The starting design was an 89-residue helical minibinder that lay with its first and fourth helices against a largely helical surface of a bacterial protein annotated as DNA polymerase subunit beta. All structures and binding outcomes described here were computed predictions, not measurements.

The target sequence was: MKRDAIISLIRKNQTQLKDLGVRSLSIFGSVARGEETQMSDLDVLVEFEGQPTFDGFMDTKIYLEDLLGRKVDLVMPQAIKPQIKPHILQDMIHVT

The starting binder sequence was: MTRKEKYMRIAVREGKEKVEELKRENPEYYRKLLEASKDLSEEDQKFFISPMVLQGSEPMAELLLDFLERNGGSKEVVEKIKKIVRELQ

Predicted complex (target, then binder):
């Protein structure tokens, strides 16, 4: 599944992501740069409404992996060290 | 399947290659993480050596602490892991 198909599929399912507590979702890394293989891991930046929980995080990861048929490396902004954050923002594509 | 079992399956699936990489590249951090988790069951230890913990992030460690407290886990073990994660920051 290529980048544009990934973005479209996530957008079509944004109601379920909102039900999981997702405020916003972006992709970055090799898929965002168009350098993906068919089974490359997808790097996803997620922001949750309110206080995130471990179960909410893991349920979102599982949902996205089932939806997209590939491993998702899910990351929250508050977990990123400030020194590497600009590198992520450079590649980032806002999805929902 | 329980939520803990589901999360454990994912942790085992994704953690194996990252654990081997960590053993080679930062064996001292790997050893500290194992020491902090040694009183946990073998299944729970795999949970702590998951991609979430391997990110080395204090906010992720705090999420895990909250989850374990709600599910009867040991505060002592989670505080040890939290200290190790802080050292990596």
């Amino acid at each position: 599944m290529k980048r544009d198909a990934i973005i479209s599929l996530i957008r079509k399912n944004q109601t379920q992501l909102k039900d999981l507590g997702v405020r916003s979702l972006s992709i970055f890394g090799s898929v965002a740069r168009g350098e993906e293989t068919q089974m490359s891991d997808l790097d996803v930046l997620v922001e949750f409404e309110g206080q995130p929980t471990f179960d909410g995080f893991m349920d979102t990861k599982i949902y996205l992996e089932d939806l997209l048929g590939r491993k998702v490396d899910l990351v929250m902004p508050q977990a990123i060290k400030p020194q590497i954050k600009p590198h992520i923002l450079q590649d980032m594509i806002h999805v929902t | 399947m329980t939520r803990k079992e589901k999360y454990m399956r994912i942790a085992v699936r994704e953690g194996k290659e990252k654990v081997e990489e960590l053993k080679r590249e930062n064996p001292e951090y790997y050893r500290k993480l194992l020491e902090a988790s040694k009183d946990l069951s073998e299944e729970d230890q795999k949970f702590f050596i998951s991609p979430m913990v391997l990110q080395g992030s204090e906010p992720m460690a705090e999420l895990l602490l909250d989850f374990l407290e709600r599910n009867g886990g040991s505060k002592e073990v989670v505080e040890k892991i939290k200290k190790i994660v802080r050292e990596l920051q």

Binder residues Tyr7, Phe47, Met52, Leu63, Leu64 and Phe67 gathered around the target's Phe54. Along the first helix, Tyr7 and Ile10 covered target Met58 and Ile62, while binder Arg3 and Arg70 formed salt bridges with target Asp55. Each variant was made from, and compared with, the best design so far, termed the template.

Replacing Phe67 with Ile in the binder's fourth helix sent predicted affinity sharply down. The ring had rested against target Phe54 and Asp55, and without it the binder could not be placed reliably. A shorter, branched side chain probably filled this space poorly. The starting design remained the template.

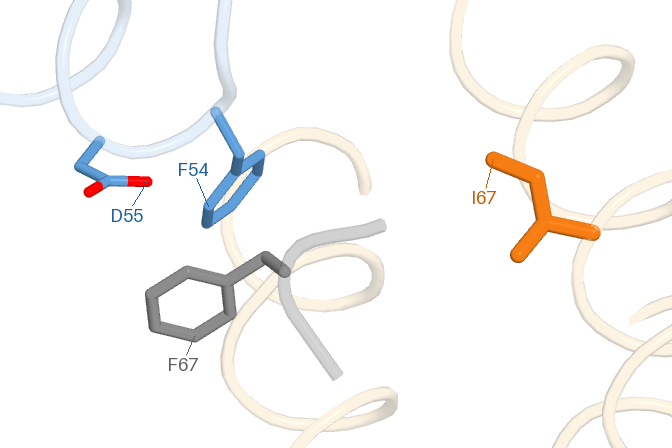
Phe67 to Ile, laid onto the earlier design's pose, with the old side chain in gray, the new one in orange and target Phe54 and Asp55 in blue. The close-ups each come from a single predicted structure, whose polar contacts are dashed; the text goes by what most predictions agree on, which may be fewer bonds.

Predicted affinity for the variant combining Leu22 to Thr with Pro59 to Phe went up. Binder position 22, in the first helix, made no lasting contact in either form. In the fourth helix, Pro59 had touched only target Gln78, whereas Phe59 also reached Pro52, Met76 and Ala79. Covering this mostly nonpolar patch was the likelier source of the gain, although the replacements were not tested separately. Both entered the template.

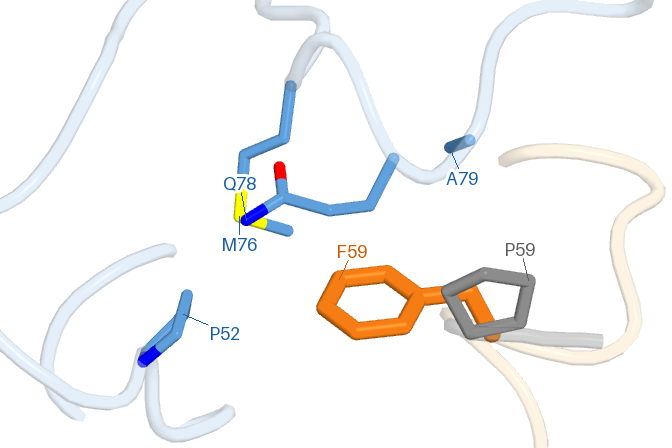
Pro59 to Phe, with target Pro52, Met76, Gln78 and Ala79.

In the variant carrying Phe59 to Glu and Phe67 to His, predicted recognition of the target was far poorer than in the template. No dependable binding arrangement emerged. Glutamate would have brought a charge to the patch around target Pro52 and Met76, and histidine a more polar ring beside target Phe54, but their shares of the loss could not be separated. Neither was kept.

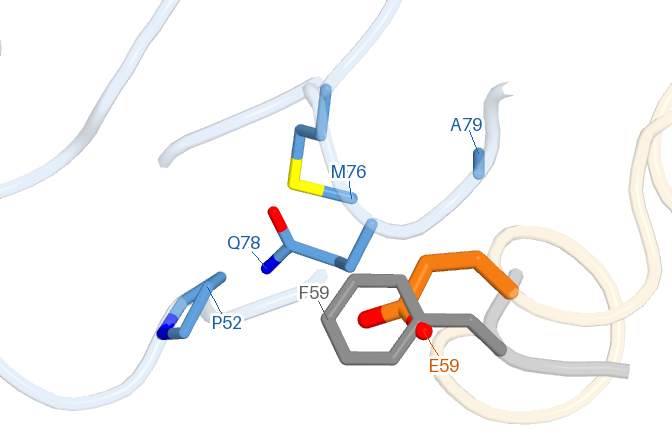
Phe59 to Glu, with target Pro52, Met76, Gln78 and Ala79.

The replacement of Tyr7 with Met, in the first helix, was predicted to weaken affinity. Tyrosine had lain across target Phe54, Asp55, Met58, Asp59 and Ile62, hydrogen bonding to Asp59 and the backbone of Asp55. Methionine retained only the packing against Asp55 and Met58, which suggested that the broad ring and its hydroxyl suited this mixed surface. A new salt bridge from binder Glu14 to target Lys71 did not make up the difference, and Tyr7 stayed.

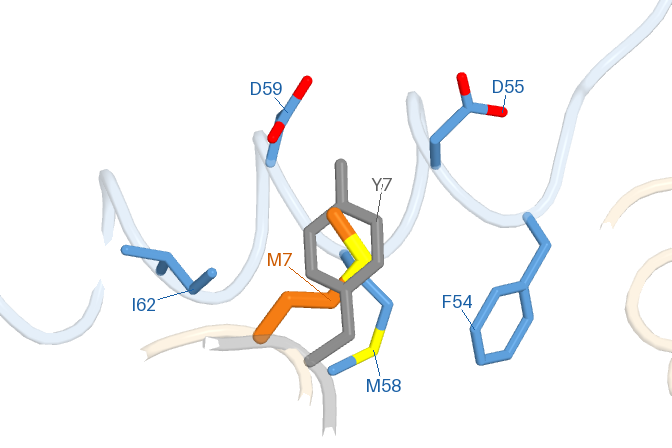
Tyr7 to Met, with target Phe54, Asp55, Met58, Asp59 and Ile62.

Introducing Leu63 to Phe into the fourth helix greatly decreased predicted affinity. Leucine had fitted among target Pro52, Phe54 and Met76, while the variant yielded no trustworthy model of the complex. Since both side chains are hydrophobic, the size or rigidity of the ring was the probable obstacle. The template kept its leucine.

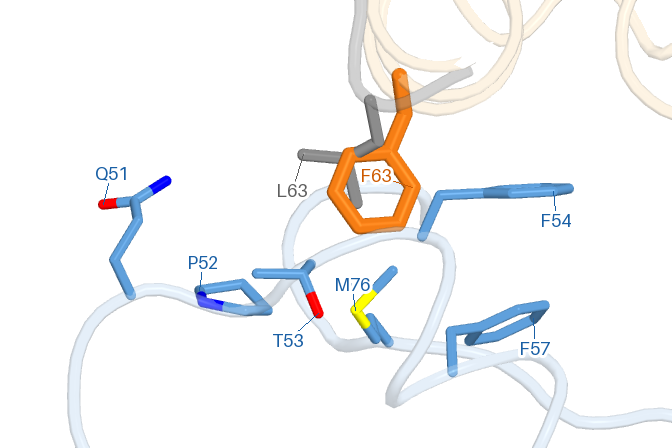
Leu63 to Phe, with target Gln51, Pro52, Thr53, Phe54, Phe57 and Met76.

With Gly73 changed to Val, computed affinity rose markedly. Neither residue made persistent contact with the target from this loop beyond the binder's fourth helix, so the contacts did not explain the gain. Valine restricts the backbone more than glycine and may have steadied the binder, though this remained conjecture. The variant became the template.

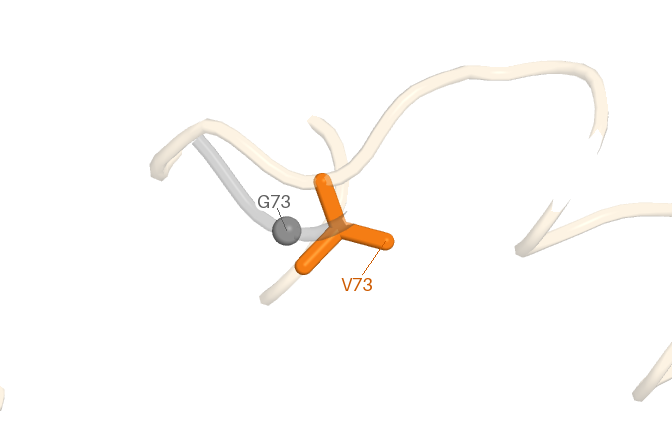
Gly73 to Val, with no target residue near enough to be drawn.

Predicted affinity for the Phe67 to Glu variant fell steeply. Glutamate still lay against target Phe54 and Asp55, and was even modelled with a hydrogen bond to the Asp55 backbone, but it brought a negative charge close to that aspartate. Binder Phe47 also lost contact with target Phe54, and binder Tyr7 exchanged its hydrogen bond to target Asp59 for one to Asp55. Repulsion and poorer nonpolar cover plausibly outweighed the new bond, and Phe67 was retained.

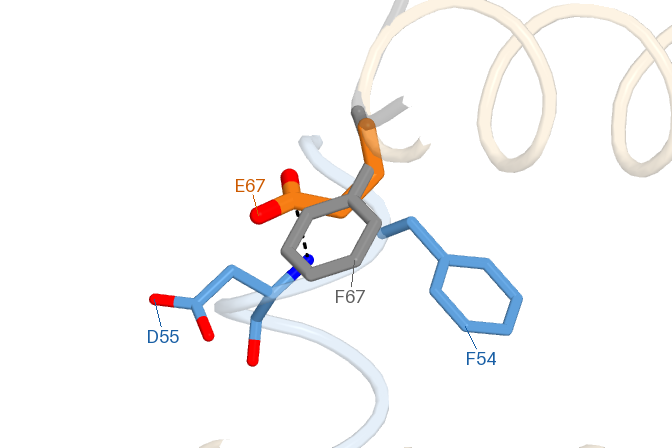
Phe67 to Glu, with target Phe54 and Asp55.

In the Leu63 to Tyr variant, modelled recognition was much poorer than in the template. Tyrosine still met target Pro52, Phe54 and Met76 but no longer Thr53, and the binder's neighbouring Phe59 came away from Pro52. A salt bridge gained between binder Arg3 and target Asp55 did not compensate. As with phenylalanine, an aromatic ring appeared too bulky here, and the replacement was set aside.

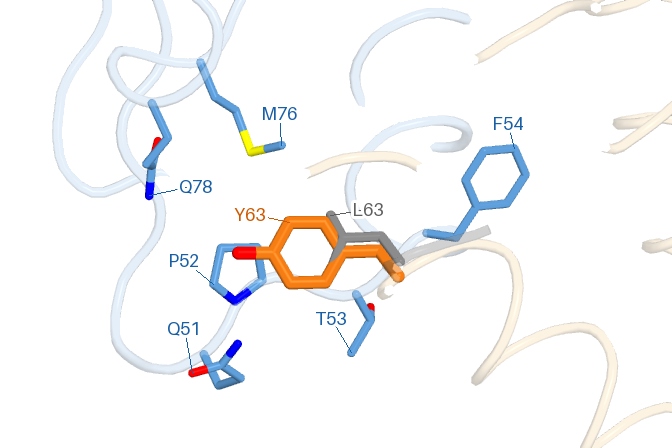
Leu63 to Tyr, with target Gln51, Pro52, Thr53, Phe54, Met76 and Gln78.

As for Leu63 to Ala, it weakened predicted affinity, though less severely than the aromatic replacements had. Alanine reached target Phe54 but not Pro52, Thr53 or Met76. Binder Phe59 also lost target Gln78, while binder Arg3 again paired with target Asp55. The site thus seemed underfilled by alanine and crowded by a ring, and leucine remained in the template.

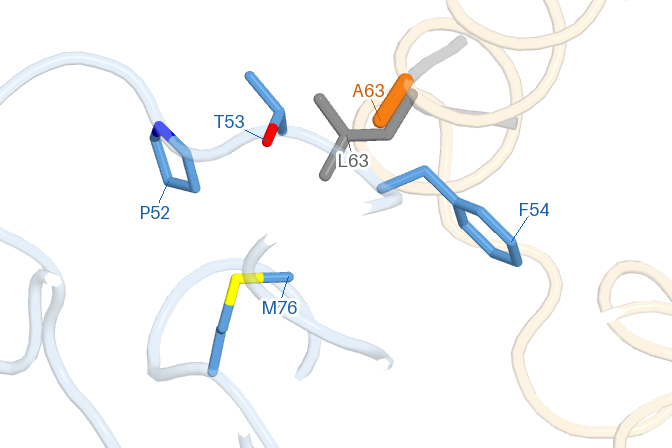
Leu63 to Ala, with target Pro52, Thr53, Phe54 and Met76.

Introducing Ser57 to Trp together with Phe67 to His greatly reduced the binder's expected affinity. The loop serine had touched target Ala79, whereas tryptophan found no stable partner. Histidine stayed against target Phe54 and hydrogen bonded to Asp55. Elsewhere, binder Leu63 lost target Met76, although the first helix gained salt bridges to target Glu65 and Lys71. The bulky tryptophan may have disturbed the seating of the fourth helix, but its effect was not isolated. The template was unchanged.

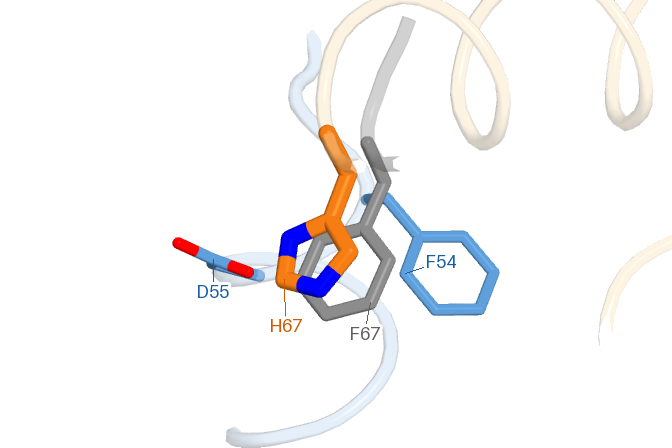
Phe67 to His, with target Phe54 and Asp55.

Replacing Pro51 with Val in the binder's third helix moved predicted affinity up. Proline had made no consistent contact, whereas valine joined the side chains around target Phe54, and binder Arg3 formed its salt bridge with target Asp55. Fuller burial of the target's ring probably helped, and removing a proline may also have regularised the helix. Val51 was carried forward.

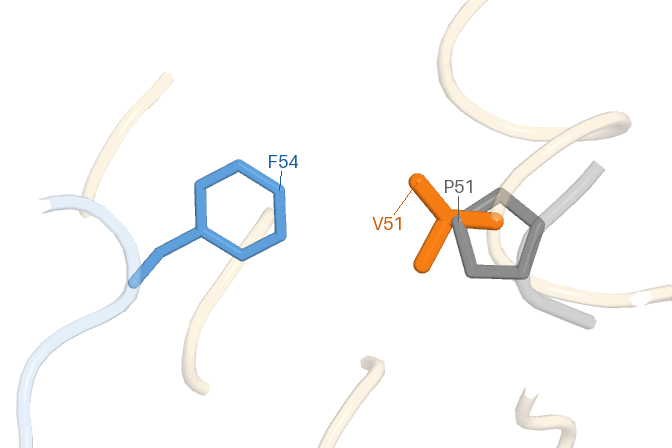
Pro51 to Val, with target Phe54.

Predicted affinity for the Ile10 to Leu variant stayed about the same. From the first helix, leucine preserved the packing against target Met58 and Ile62 and additionally reached Lys61. This surface appeared to accept either aliphatic shape, and the extra contact brought no evident benefit. The template kept Ile10.

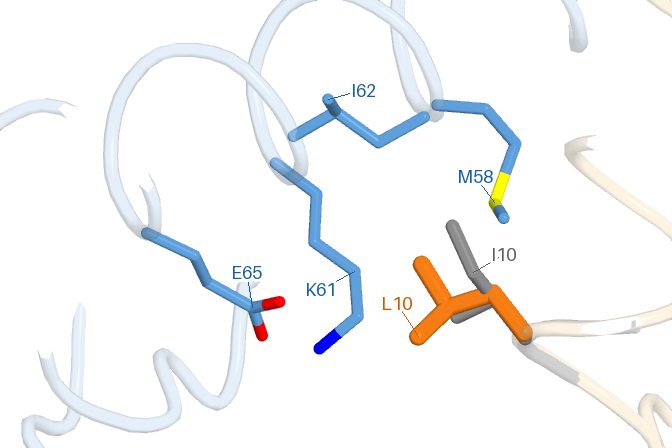
Ile10 to Leu, with target Met58, Lys61, Ile62 and Glu65.

In the Lys6 to Met variant, computed recognition was roughly equal to that of the template. Both side chains leaned from the first helix onto target Ile62, suggesting that lysine contributed through its hydrocarbon stem more than its charge. The salt bridge from binder Arg3 to target Asp55 disappeared without apparent cost. The replacement was not adopted.

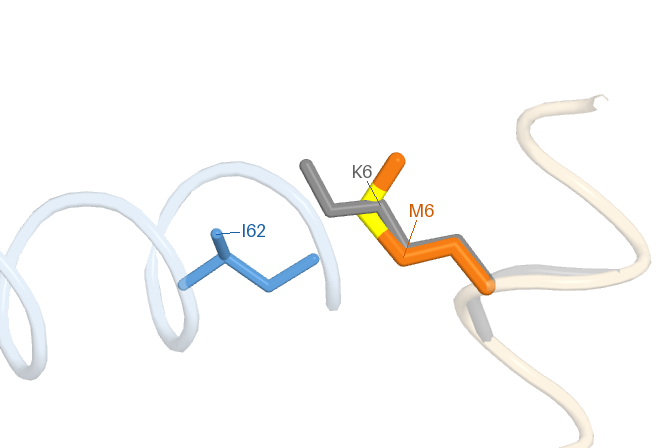
Lys6 to Met, with target Ile62.

Taken together, Glu14 to Val and Leu64 to Val were predicted to weaken affinity. In the first helix, Glu14 had formed a salt bridge with target Lys61 and rested against Lys71, despite the like charges of Glu65 and Asp73 nearby; valine kept none of these contacts. In the fourth helix, Val64 still touched target Phe54, though with a shorter side chain, and binder Arg3 lost its pairing with target Asp55. Either lost charge pairing or looser packing could have been responsible. Neither replacement was retained.

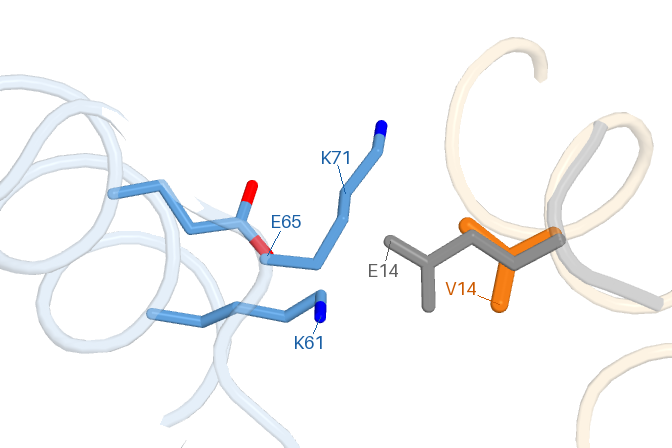
Glu14 to Val, with target Lys61, Glu65 and Lys71.

Introducing Glu28 to Gly and Phe59 to Tyr left predicted affinity essentially unchanged. Binder position 28, in the second helix, did not engage the target in either form. Tyr59 kept target Met76 and Gln78 and traded Pro52 for Ala79. Binder Met60 gained target Met76, while binder Leu63 lost target Thr53 and binder Gln55 lost a hydrogen bond to the backbone of target Leu74. These shifts may have offset one another, and the template stood.

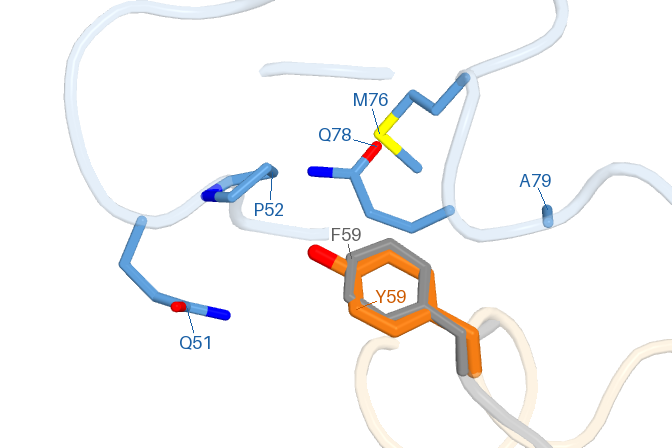
Phe59 to Tyr, with target Gln51, Pro52, Met76, Gln78 and Ala79.

With Phe59 to Ile and Phe67 to His, predicted affinity held about level. Isoleucine likewise covered target Met76, Gln78 and Ala79, and histidine again met target Phe54 and hydrogen bonded to Asp55. Binder Met60 and Arg3 gained packing against target Met76 and Asp55, respectively. His67 was therefore tolerable in this setting, which pointed to Glu59 and Trp57 as causes of the earlier losses, although the differing templates left this uncertain. The pair was not carried forward.

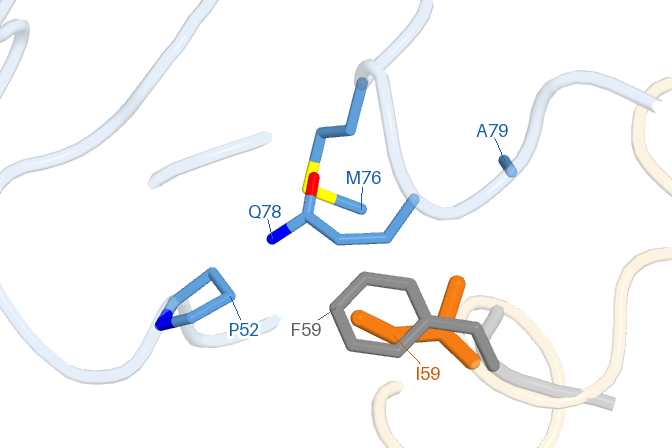
Phe59 to Ile, with target Pro52, Met76, Gln78 and Ala79.

The best design of the series carried Leu22 to Thr, Pro51 to Val, Pro59 to Phe and Gly73 to Val. It ranked far above the start in predicted binding, and its interface was modelled with confidence.

Its sequence was: MTRKEKYMRIAVREGKEKVEETKRENPEYYRKLLEASKDLSEEDQKFFISVMVLQGSEFMAELLLDFLERNGVSKEVVEKIKKIVRELQ

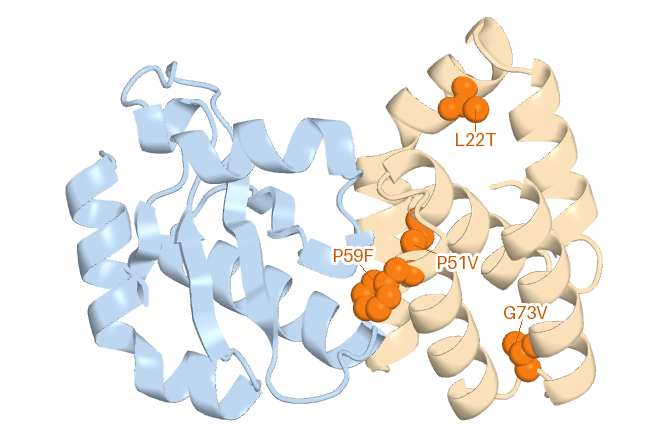
The whole final complex, with the target in pale blue, the binder in pale orange and the side chains that differ from the start as orange spheres.

Overall, the predictions favored a close hydrophobic enclosure of target Phe54, supplied by binder Tyr7, Phe47, Val51, Met60, Leu63, Leu64 and Phe67. They preferred leucine at binder position 63, and at position 7 a tyrosine able both to pack and to hydrogen bond with target Asp59. Position 67 was well served by phenylalanine, with histidine tolerated in one combination. The edges appeared more permissive: binder position 59 accommodated Phe, Tyr or Ile over target Met76 and Gln78, position 10 took Ile or Leu, and position 6 Lys or Met. Valine was strongly preferred to glycine at loop position 73, for reasons the contacts did not reveal.

The predictions disfavored an aromatic ring or alanine at binder position 63, methionine at 7, and isoleucine or glutamate at 67, the latter placing an acid beside target Asp55. With less certainty, because these were seen only in pairs, they also argued against glutamate at 59, tryptophan at 57, and valine in place of Glu14 and Leu64.